The starting design is a 65-residue minibinder of three helices, and its target is a GNAT-family acetyltransferase from Haloarculaceae.

Target sequence: MIDATIRRFEPADGDAVLALNERAMAAEGTDPEDVPGIDDLRRIESEYLDSGGEFLVADLDGDVVGMGGLTIDDEVAEVFRMRVDPAYQHRGIGSALLDRLEQGARERGATQLLAETARRQQAATEFYPAHGFEERGRRSFGEYELISFEKSL

Starting design: MSKEEKELYEIVEYLKNLAKSGESKKTVRREKRIFSDVAVDYFERKGLDSDIATELFSEVEELIQ

Predicted starting complex, target first:
């Protein structure tokens, strides 16, 4: 595995997480505060950590190069905001994050782990099956197709 | 209005209707997280005004606070 350390998000990571999200989503050089719909990334403690979930970062020599979040409701956990810095892809960072989130889900009593992603993000649609997820359904919204994945824990 | 801009408004209307339907705040937040990635793609692909997208999503947030 690479030198990145998988660890829990801390408040000092706030700006780095927003910047990573922008890089990974290939958003143009927009002020991170102008990217829509990411209020959860500005409230990671309340939306993930204090709510019984988890939020992990991959720290490489002080740089946040990966992230992933976990929510849990009863026995169903769900993965959100899986991001790996484009410059550090294909080095096992995403797999390491997902393995730790899955472990976190099991420790919290989850019996099911969910993920949902857009089909046009081909890397994501190959990533979850490679980790034992099965497709459970699809839904369309305009030109976008969303694929739901599930894994029994 | 472009096709992509119309689809952005449709996403936001879906989320607003979900928030007004009596769904739990957790459910609405789940859906908002998922569809925010779709909205970013519209923004990047079509150069949509980020202020419009930000304002529309803030309307959803107001309904679930």
């Amino acid at each position: 595995m690479i030198d990145a350390t998988i660890r829990r998000f801390e408040p000092a990571d706030g700006d780095a997480v927003l910047a990573l999200n922008e890089r990974a989503m290939a958003a143009e050089g927009t002020d991170p505060e102008d990217v829509p719909g990411i209020d959860d990334l500005r409230r990671i403690e309340s939306e993930y950590l204090d709510s019984g979930g988890e939020f992990l970062v991959a720290d490489l020599d002080g740089d946040v190069v990966g992230m992933g979040g976990l929510t849990i409701d009863d026995e169903v956990a769900e993965v959100f905001r899986m991001r790996v810095d484009p410059a550090y892809q294909h080095r096992g960072i995403g797999s390491a994050l997902l393995d730790r989130l899955e472990q976190g889900a099991r420790e919290r009593g989850a019996t099911q782990l969910l993920a949902e992603t857009a089909r046009r993000q081909q890397a994501a649609t190959e990533f979850y099956p490679a980790h034992g997820f099965e497709e459970r359904g699809r839904r369309s919204f305009g030109e976008y197709e969303l694929i739901s994945f599930e894994k029994s824990l | 209005m472009s096709k992509e801009e119309k689809e952005l408004y449709e996403i936001v209307e879906y989320l607003k209707n979900l928030a007004k339907s009596g769904e739990s705040k957790k459910t609405v937040r789940r859906e908002k997280r998922i569809f925010s990635d779709v909205a970013v793609d519209y923004f990047e692909r079509k150069g949509l005004d980020s202020d419009i997208a930000t304002e529309l999503f803030s309307e959803v947030e107001e309904l679930i606070q």

Each effect we discuss reflects how well the two chains are predicted to fit, so structures and outcomes alike are computed, not measured.

The binder's second helix makes most of the contacts, lying across the target's Phe80 and pairing with charged side chains around it. The first helix rests against the target loop around Phe141, and the third against the loop around Pro36. Mutations are always in the binder.

## Mutant 1: Four positions in helix 2

We begin with Lys26Gln, Arg30Lys, Arg33Phe and Phe35Leu. On the target, Lys26 pairs with Asp73, Arg30 with Glu78 and Glu116, and Arg33 with Asp40 and Glu47. Phe35 lies against the target's Arg139, Phe141 and Leu146.

The mutant ranks worse than the start, which we keep. Lys30 and Phe33 still touch the target's Phe80, and Leu35 its Phe141, but all five of those salt bridges disappear. That loss is a plausible cause, though we cannot single out one mutation.

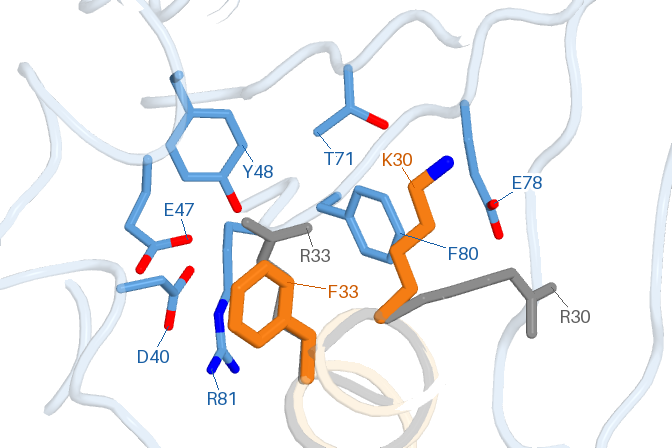
Arg33Phe and Arg30Lys near the target's Asp40, Glu47, Glu78 and Phe80, with old side chains gray, new ones orange and target residues blue. The close-ups each come from a single predicted structure, whose polar contacts are dashed; the description keeps to bonds found in a majority of the models.

## Mutant 2: Position 57

Next comes Phe57Leu, in helix 3, where the ring rests on the target's Pro36 and Gly37.

This is computed to be highly unfavorable. The prediction no longer places the binder reliably, so there are no new contacts to read. A flat ring may cover this stretch of proline and glycine in a way leucine cannot.

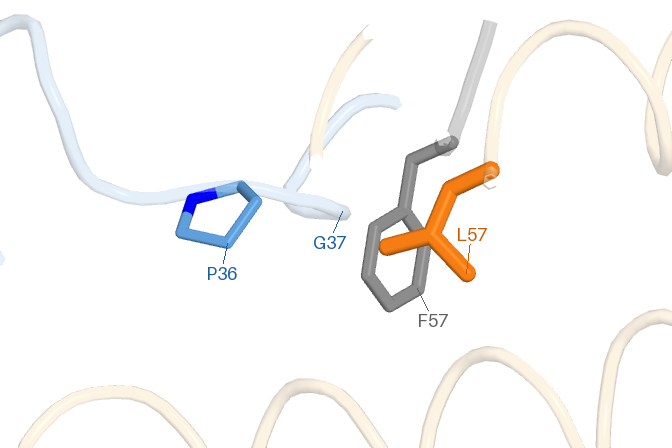
Phe57Leu beside the target's Pro36 and Gly37.

## Mutant 3: Position 40

Val40Thr swaps a methyl for a hydroxyl on a side chain touching the target's Met25.

The modelled interaction gets stronger, making this the best design so far. Thr40 keeps the same contact, while farther away the binder's Lys3 gains a salt bridge to the target's Glu143 and its Asp41 loses one to Arg120. The local contacts do not explain the gain.

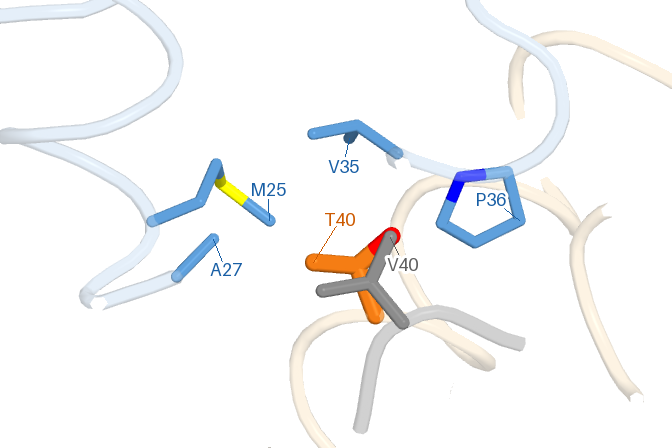
Val40Thr with the target's Met25, Ala27, Val35 and Pro36.

## Mutant 4: Along helix 2

On that design we try Lys32His, Ile34Glu, Tyr42Glu and Glu44Met. Lys32 hydrogen-bonds to the backbone of the target's Gly37, Ile34 touches its Glu116 and Leu146, Tyr42 its Tyr144, and Glu44 its Ala26.

Together they rank worse. Glu42 finds the target's Arg120 and Met44 its Pro36, but His32 has no lasting partner, and Glu34 sits near the target's Glu78 and Glu116. Repulsion among those acids may contribute.

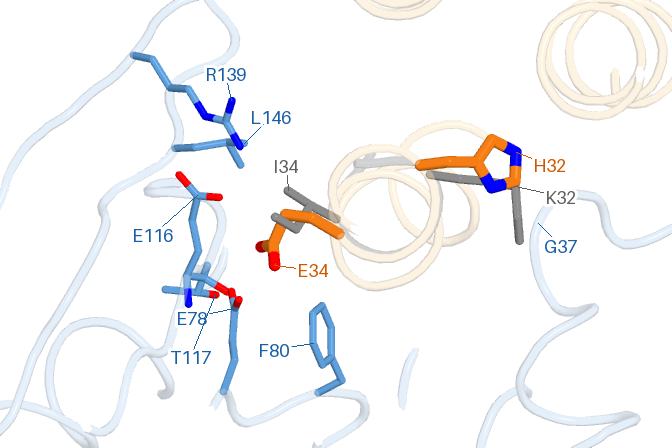
Ile34Glu and Lys32His near the target's Gly37, Glu78, Phe80 and Glu116.

## Mutant 5: Position 53

Ala53Pro alters a small helix 3 residue that meets the target's Pro36.

Here the modelled interaction weakens. Pro53 still reaches the same partner, but proline lacks the backbone hydrogen that helices use for bonding, so it may disturb this one.

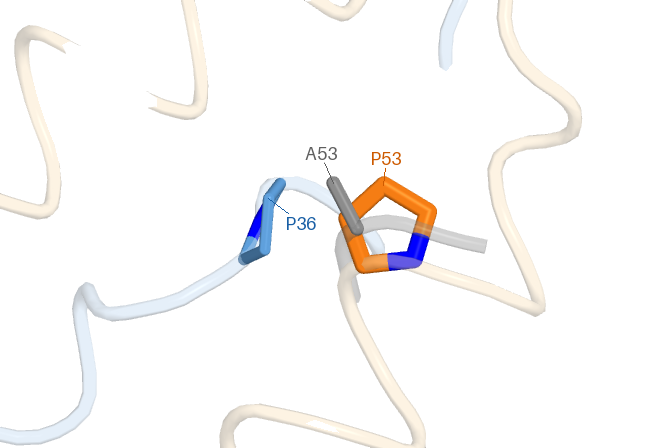
Ala53Pro against the target's Pro36.

## Mutant 6: Position 31

Glu31Arg reverses a charge. The glutamate pairs with the target's Arg139, while also lying close to its acidic Glu116.

The result ranks far worse. Arg31 does form a salt bridge with Glu116, but the Arg139 pairing goes, as does the bridge from the binder's Lys3 to the target's Glu143. In this setting, the new pair apparently cannot replace the old ones.

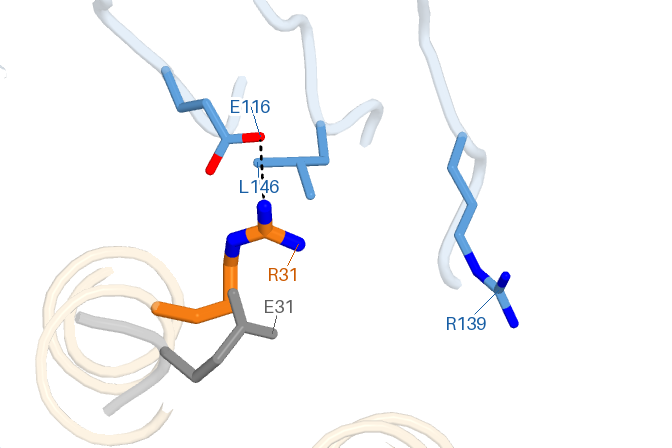
Glu31Arg among the target's Glu116, Arg139 and Leu146.

## Mutant 7: Helices 1 and 3

Now take Glu10Ile, Thr54Val and Ser58Lys. Glu10 touches the target's Phe141, Thr54 hydrogen-bonds to the backbone of its Asp34, and Ser58 has no regular partner.

The combination is computed to be favorable, and all three carry forward. Ile10 offers Phe141 a nonpolar surface, Val54 nestles against the target's Asp34, Val35 and Pro36, and Lys58 stays free. Better hydrophobic contact is a reasonable explanation, although the credit is shared.

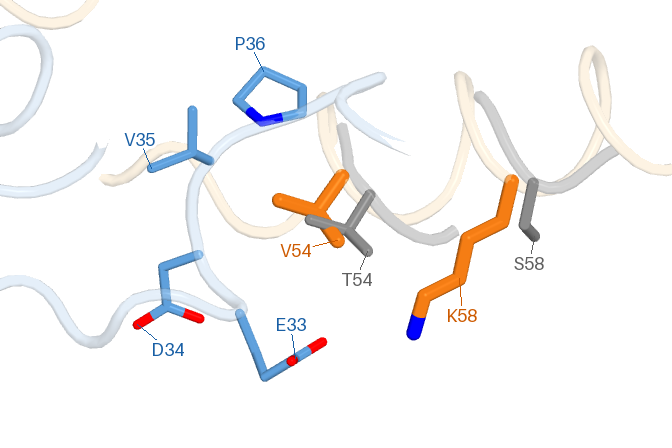
Thr54Val and Ser58Lys by the target's Asp34, Val35 and Pro36.

## Mutant 8: Three tyrosines

This mutant combines Ile11Tyr, Asp37Tyr and Ala53Tyr. Ile11 contacts the target's Tyr144, Asp37 pairs with its Arg81 and Arg83, and Ala53 meets its Pro36.

The modelled interaction becomes much weaker. Tyr11 touches the target's Phe141 and Tyr53 stays on Pro36, while Tyr37 exchanges both salt bridges for a hydrogen bond to the Arg81 backbone. Leaving two arginines without their acid is probably costly, and the added bulk may be too.

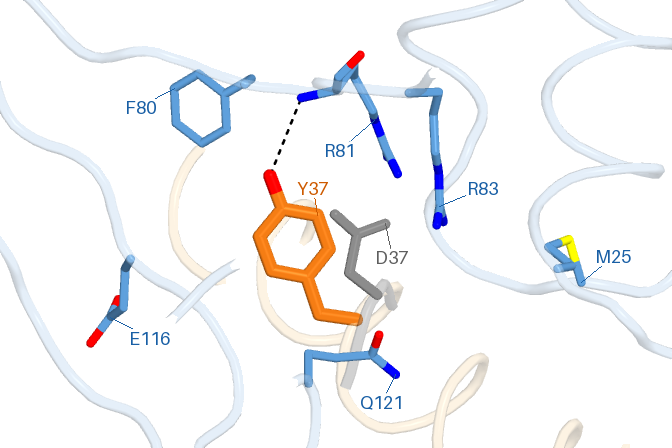
Asp37Tyr near the target's Met25, Arg81 and Arg83.

## Mutant 9: Position 50

With Ser50Leu we change a residue that only grazes the target's Asp34 and Pro36.

It ranks better, so Leu50 joins the best design so far. The longer side chain settles against Pro36, with no contact changes noted elsewhere. Covering more of that nonpolar ring likely accounts for the gain.

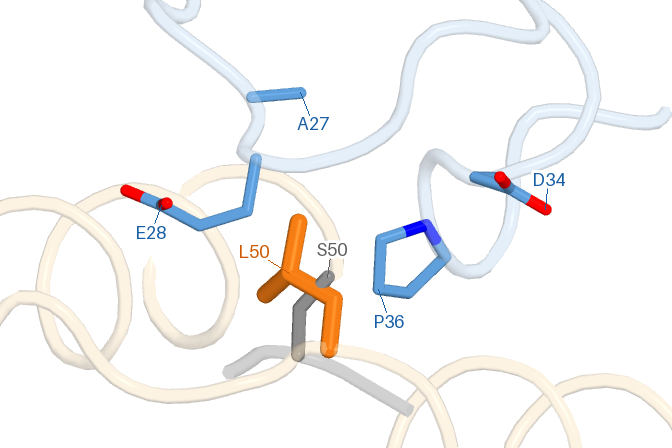
Ser50Leu beside the target's Asp34 and Pro36.

## Mutant 10: Helices 2 and 3

Consider Phe35Leu, Thr40Ala, Glu44Ser and Val54Thr. Phe35 spans the target's Arg139, Phe141 and Leu146, and Thr40 touches its Met25 and Pro36. Glu44 meets the target's Ala26, and Val54 its Asp34, Val35 and Pro36.

This set is computed to be strongly unfavorable. Ser44 keeps its contact, but Leu35 loses Arg139, Ala40 loses Pro36, and Thr54 only skims the loop. Thinner coverage around the target's Pro36 is one possible reason.

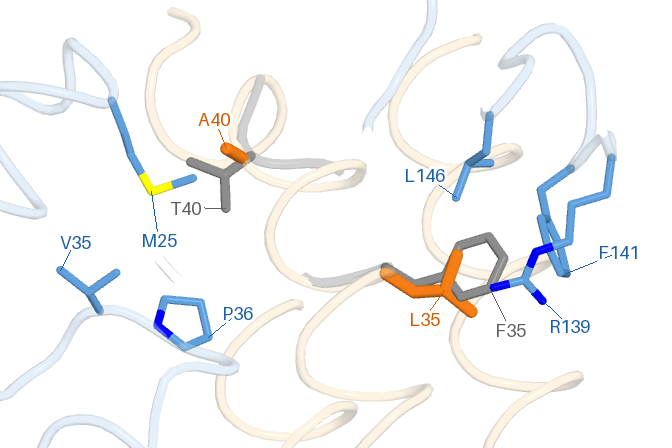
Phe35Leu and Thr40Ala with the target's Met25, Pro36, Arg139, Phe141 and Leu146.

## Mutant 11: Helices 1 and 2

The mutations are Ile10Thr, Glu31Arg, Arg33Tyr and Glu44Asn. Ile10 touches the target's Phe141, Glu31 pairs with its Arg139, Arg33 bridges to its Asp40 and Glu47, and Glu44 meets its Ala26.

The ranking is about the same, and we keep the previous design. The binder shifts: Arg31 pairs with the target's Glu116, and Tyr33 lies against its Gly37, Asp40 and Phe80. Thr10 stays on Phe141, while Asn44 makes only faint contact. Glu31Arg was very unfavorable alone, so the altered pose may compensate.

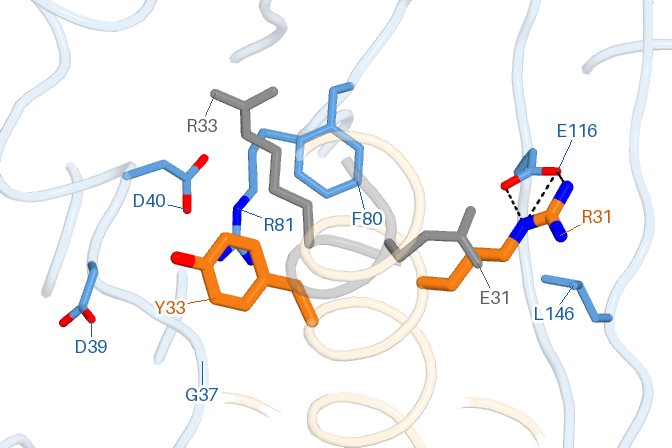
Arg33Tyr and Glu31Arg near the target's Gly37, Asp40, Phe80 and Glu116.

## Mutant 12: Position 45

Arg45Ala trims a side chain that just brushes the target's Arg120.

The modelled interaction is essentially unchanged, and Arg45 stays. Alanine is equally marginal, although the binder's Asp41 regains its salt bridge with Arg120. The long side chain seems to contribute little here.

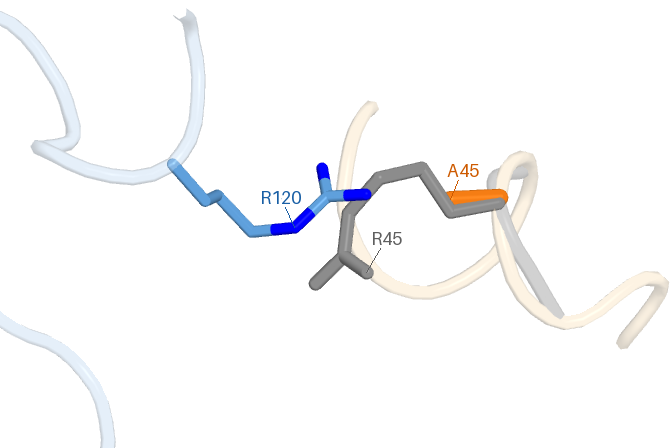
Ala45 and the arginine it replaces in Arg45Ala, beside the target's Arg120.

## Mutant 13: Position 53 again

Ala53Ser adds a hydroxyl to the methyl group facing the target's Pro36.

This ranks worse. Ser53 keeps the contact, but the binder's Thr40 loses its own with Pro36. Taken with the proline result, this suggests that the site suits a small, nonpolar, helix-friendly residue.

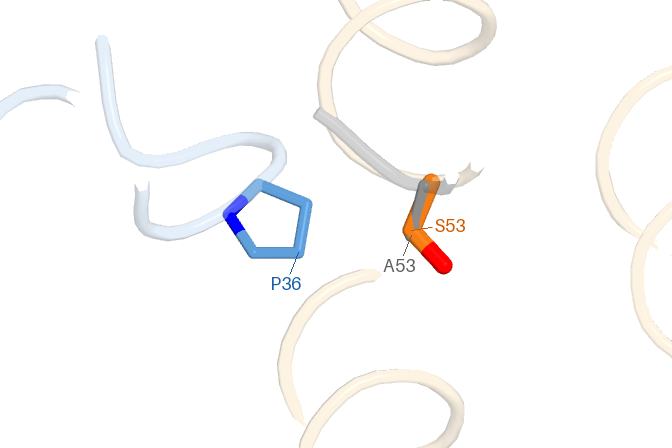
Ala53Ser next to the target's Pro36.

## Mutant 14: Four positions in helices 1 and 2

We now make Tyr14Phe, Phe35Leu, Asp41Glu and Tyr42Ala. Tyr14 and Phe35 both touch the target's Phe141, with Phe35 also reaching Arg139 and Leu146. Asp41 contacts the target's Gln121, and Tyr42 its Arg120 and Tyr144.

The modelled interaction strengthens, and all four enter the best design so far. Phe14 and Leu35 remain on Phe141, Ala42 on Tyr144, and the longer Glu41 hydrogen-bonds to Gln121. The binder's Ile11 also gains contact with Phe141. The new bond and rearranged packing may both help. Leu35 appeared in two poorer mutants, so those losses need not have been its doing.

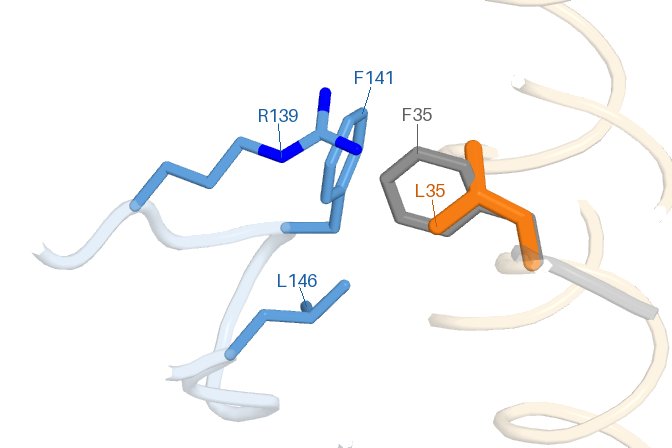
Phe35Leu with the target's Arg139, Phe141 and Leu146.

## Mutant 15: Positions 7, 33 and 44

Here we have Glu7His, Arg33Tyr and Glu44Leu. Glu7 and Glu44 hydrogen-bond to the target's backbone at Glu143 and Ala27, respectively. Arg33 pairs with the target's Asp40 and Glu47 and hydrogen-bonds to its Tyr48.

The mutant ranks much worse. His7 keeps its backbone bond, Leu44 does not, and Tyr33 hydrogen-bonds to Glu47 without forming salt bridges. The binder's Lys26 and Arg29 lose their bridges too. That eroded network may explain the drop, but Tyr33 was tolerated in mutant 11, so context matters.

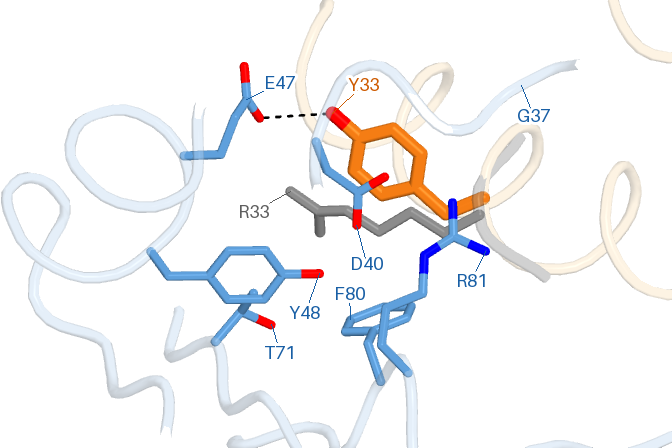
Arg33Tyr among the target's Asp40, Glu47, Tyr48 and Phe80.

## Mutant 16: Position 30

Arg30His changes a residue that lies over the target's Phe80 and pairs with its Glu78 and Glu116.

The swap is computed to be unfavorable. His30 retains only the Phe80 contact. Shorter and mostly uncharged, histidine probably cannot serve both acids. Lysine also failed to bridge them in mutant 1, which points to arginine's reach and broad charged tip.

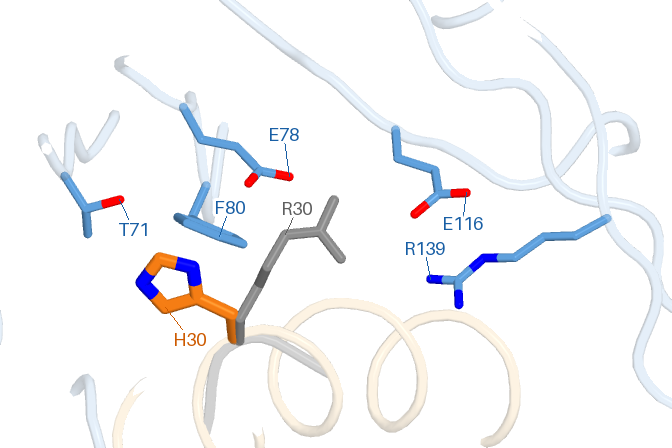
Arg30His with the target's Glu78, Phe80 and Glu116.

## Mutant 17: Position 45 again

In the best design so far, Arg45 rests against the target's Arg120 despite their like charges. We try Arg45Tyr.

The modelled interaction gets far weaker. Tyr45 finds no stable partner, and the binder's Ile10 and Ile11 lose contact with the target's Phe141 and Tyr144, respectively. Since alanine was tolerated earlier, the trouble may be accommodating a bulky ring rather than losing arginine.

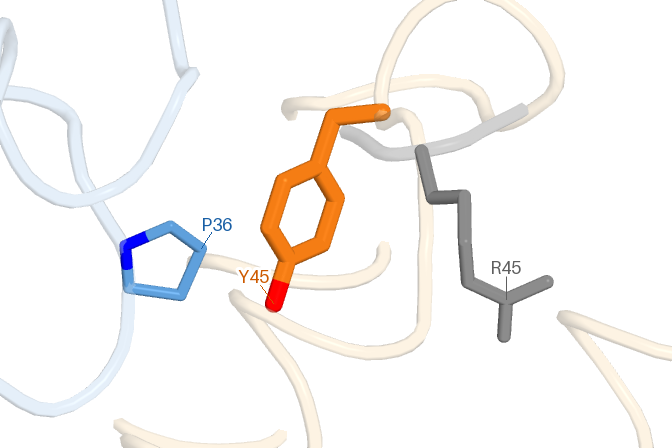
Arg45Tyr with the target's Pro36, showing the old binder laid onto the new pose.

## Mutant 18: Positions 7, 10, 32 and 35

This mutant carries Glu7Asp, Ile10Thr, Lys32Glu and Leu35Lys. Glu7 bonds to the backbone of the target's Glu143, Ile10 and Leu35 touch its Phe141, and Lys32 pairs with its Asp39.

These are computed to be very unfavorable together. The shorter Asp7 loses the backbone bond, and Thr10 slips off Phe141. Glu32 now faces a like charge in Asp39, as does Lys35 in the target's Arg139. Repulsion and lost contacts probably combine.

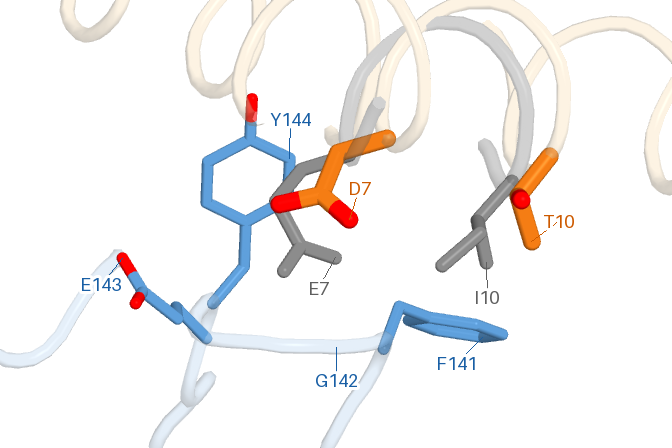
Glu7Asp and Ile10Thr along the target's Phe141, Gly142, Glu143 and Tyr144.

## What this target wants

The best design overall is mutant 14, which ranks far better than the start and has a confidently predicted interface. It carries Glu10Ile, Tyr14Phe, Phe35Leu, Val40Thr, Asp41Glu, Tyr42Ala, Ser50Leu, Thr54Val and Ser58Lys.

Final design: MSKEEKELYIIVEFLKNLAKSGESKKTVRREKRILSDVATEAFERKGLDLDIAVELFKEVEELIQ

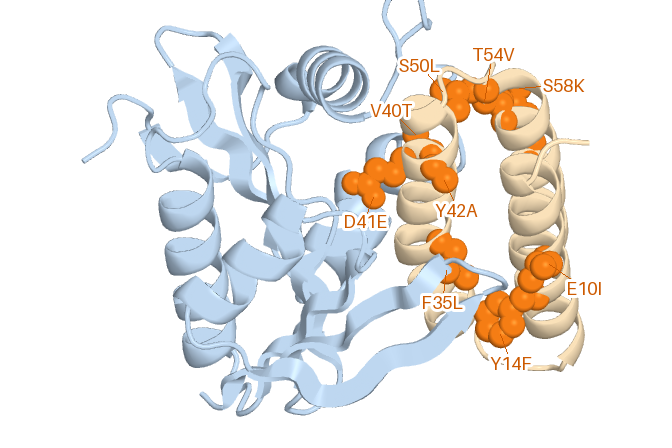
The whole final complex, with the target pale blue, the binder pale orange and side chains that differ from the start as orange spheres.

The predictions favor a charge-matched central helix between two nonpolar patches. In the center, the binder's Arg30 serves the target's Glu78 and Glu116, and Glu31 its Arg139, each supported by a single mutation. Evidence from combined mutations also favors Arg33 for the target's Asp40 and Glu47, Asp37 for its Arg81 and Arg83, Lys32 for its Asp39, and Glu41 for its Gln121.

Around the target's Pro36, the predictions favor a ring at binder position 57, leucine at 50, alanine at 53, threonine at 40 and, less certainly, valine at 54. Around the target's Phe141, they favor nonpolar side chains at binder positions 10, 11, 14 and 35, though these were only changed in groups.

They argue against proline or serine at 53, leucine at 57 and tyrosine at 45, and generally against giving up the central salt bridges or bringing new like charges together.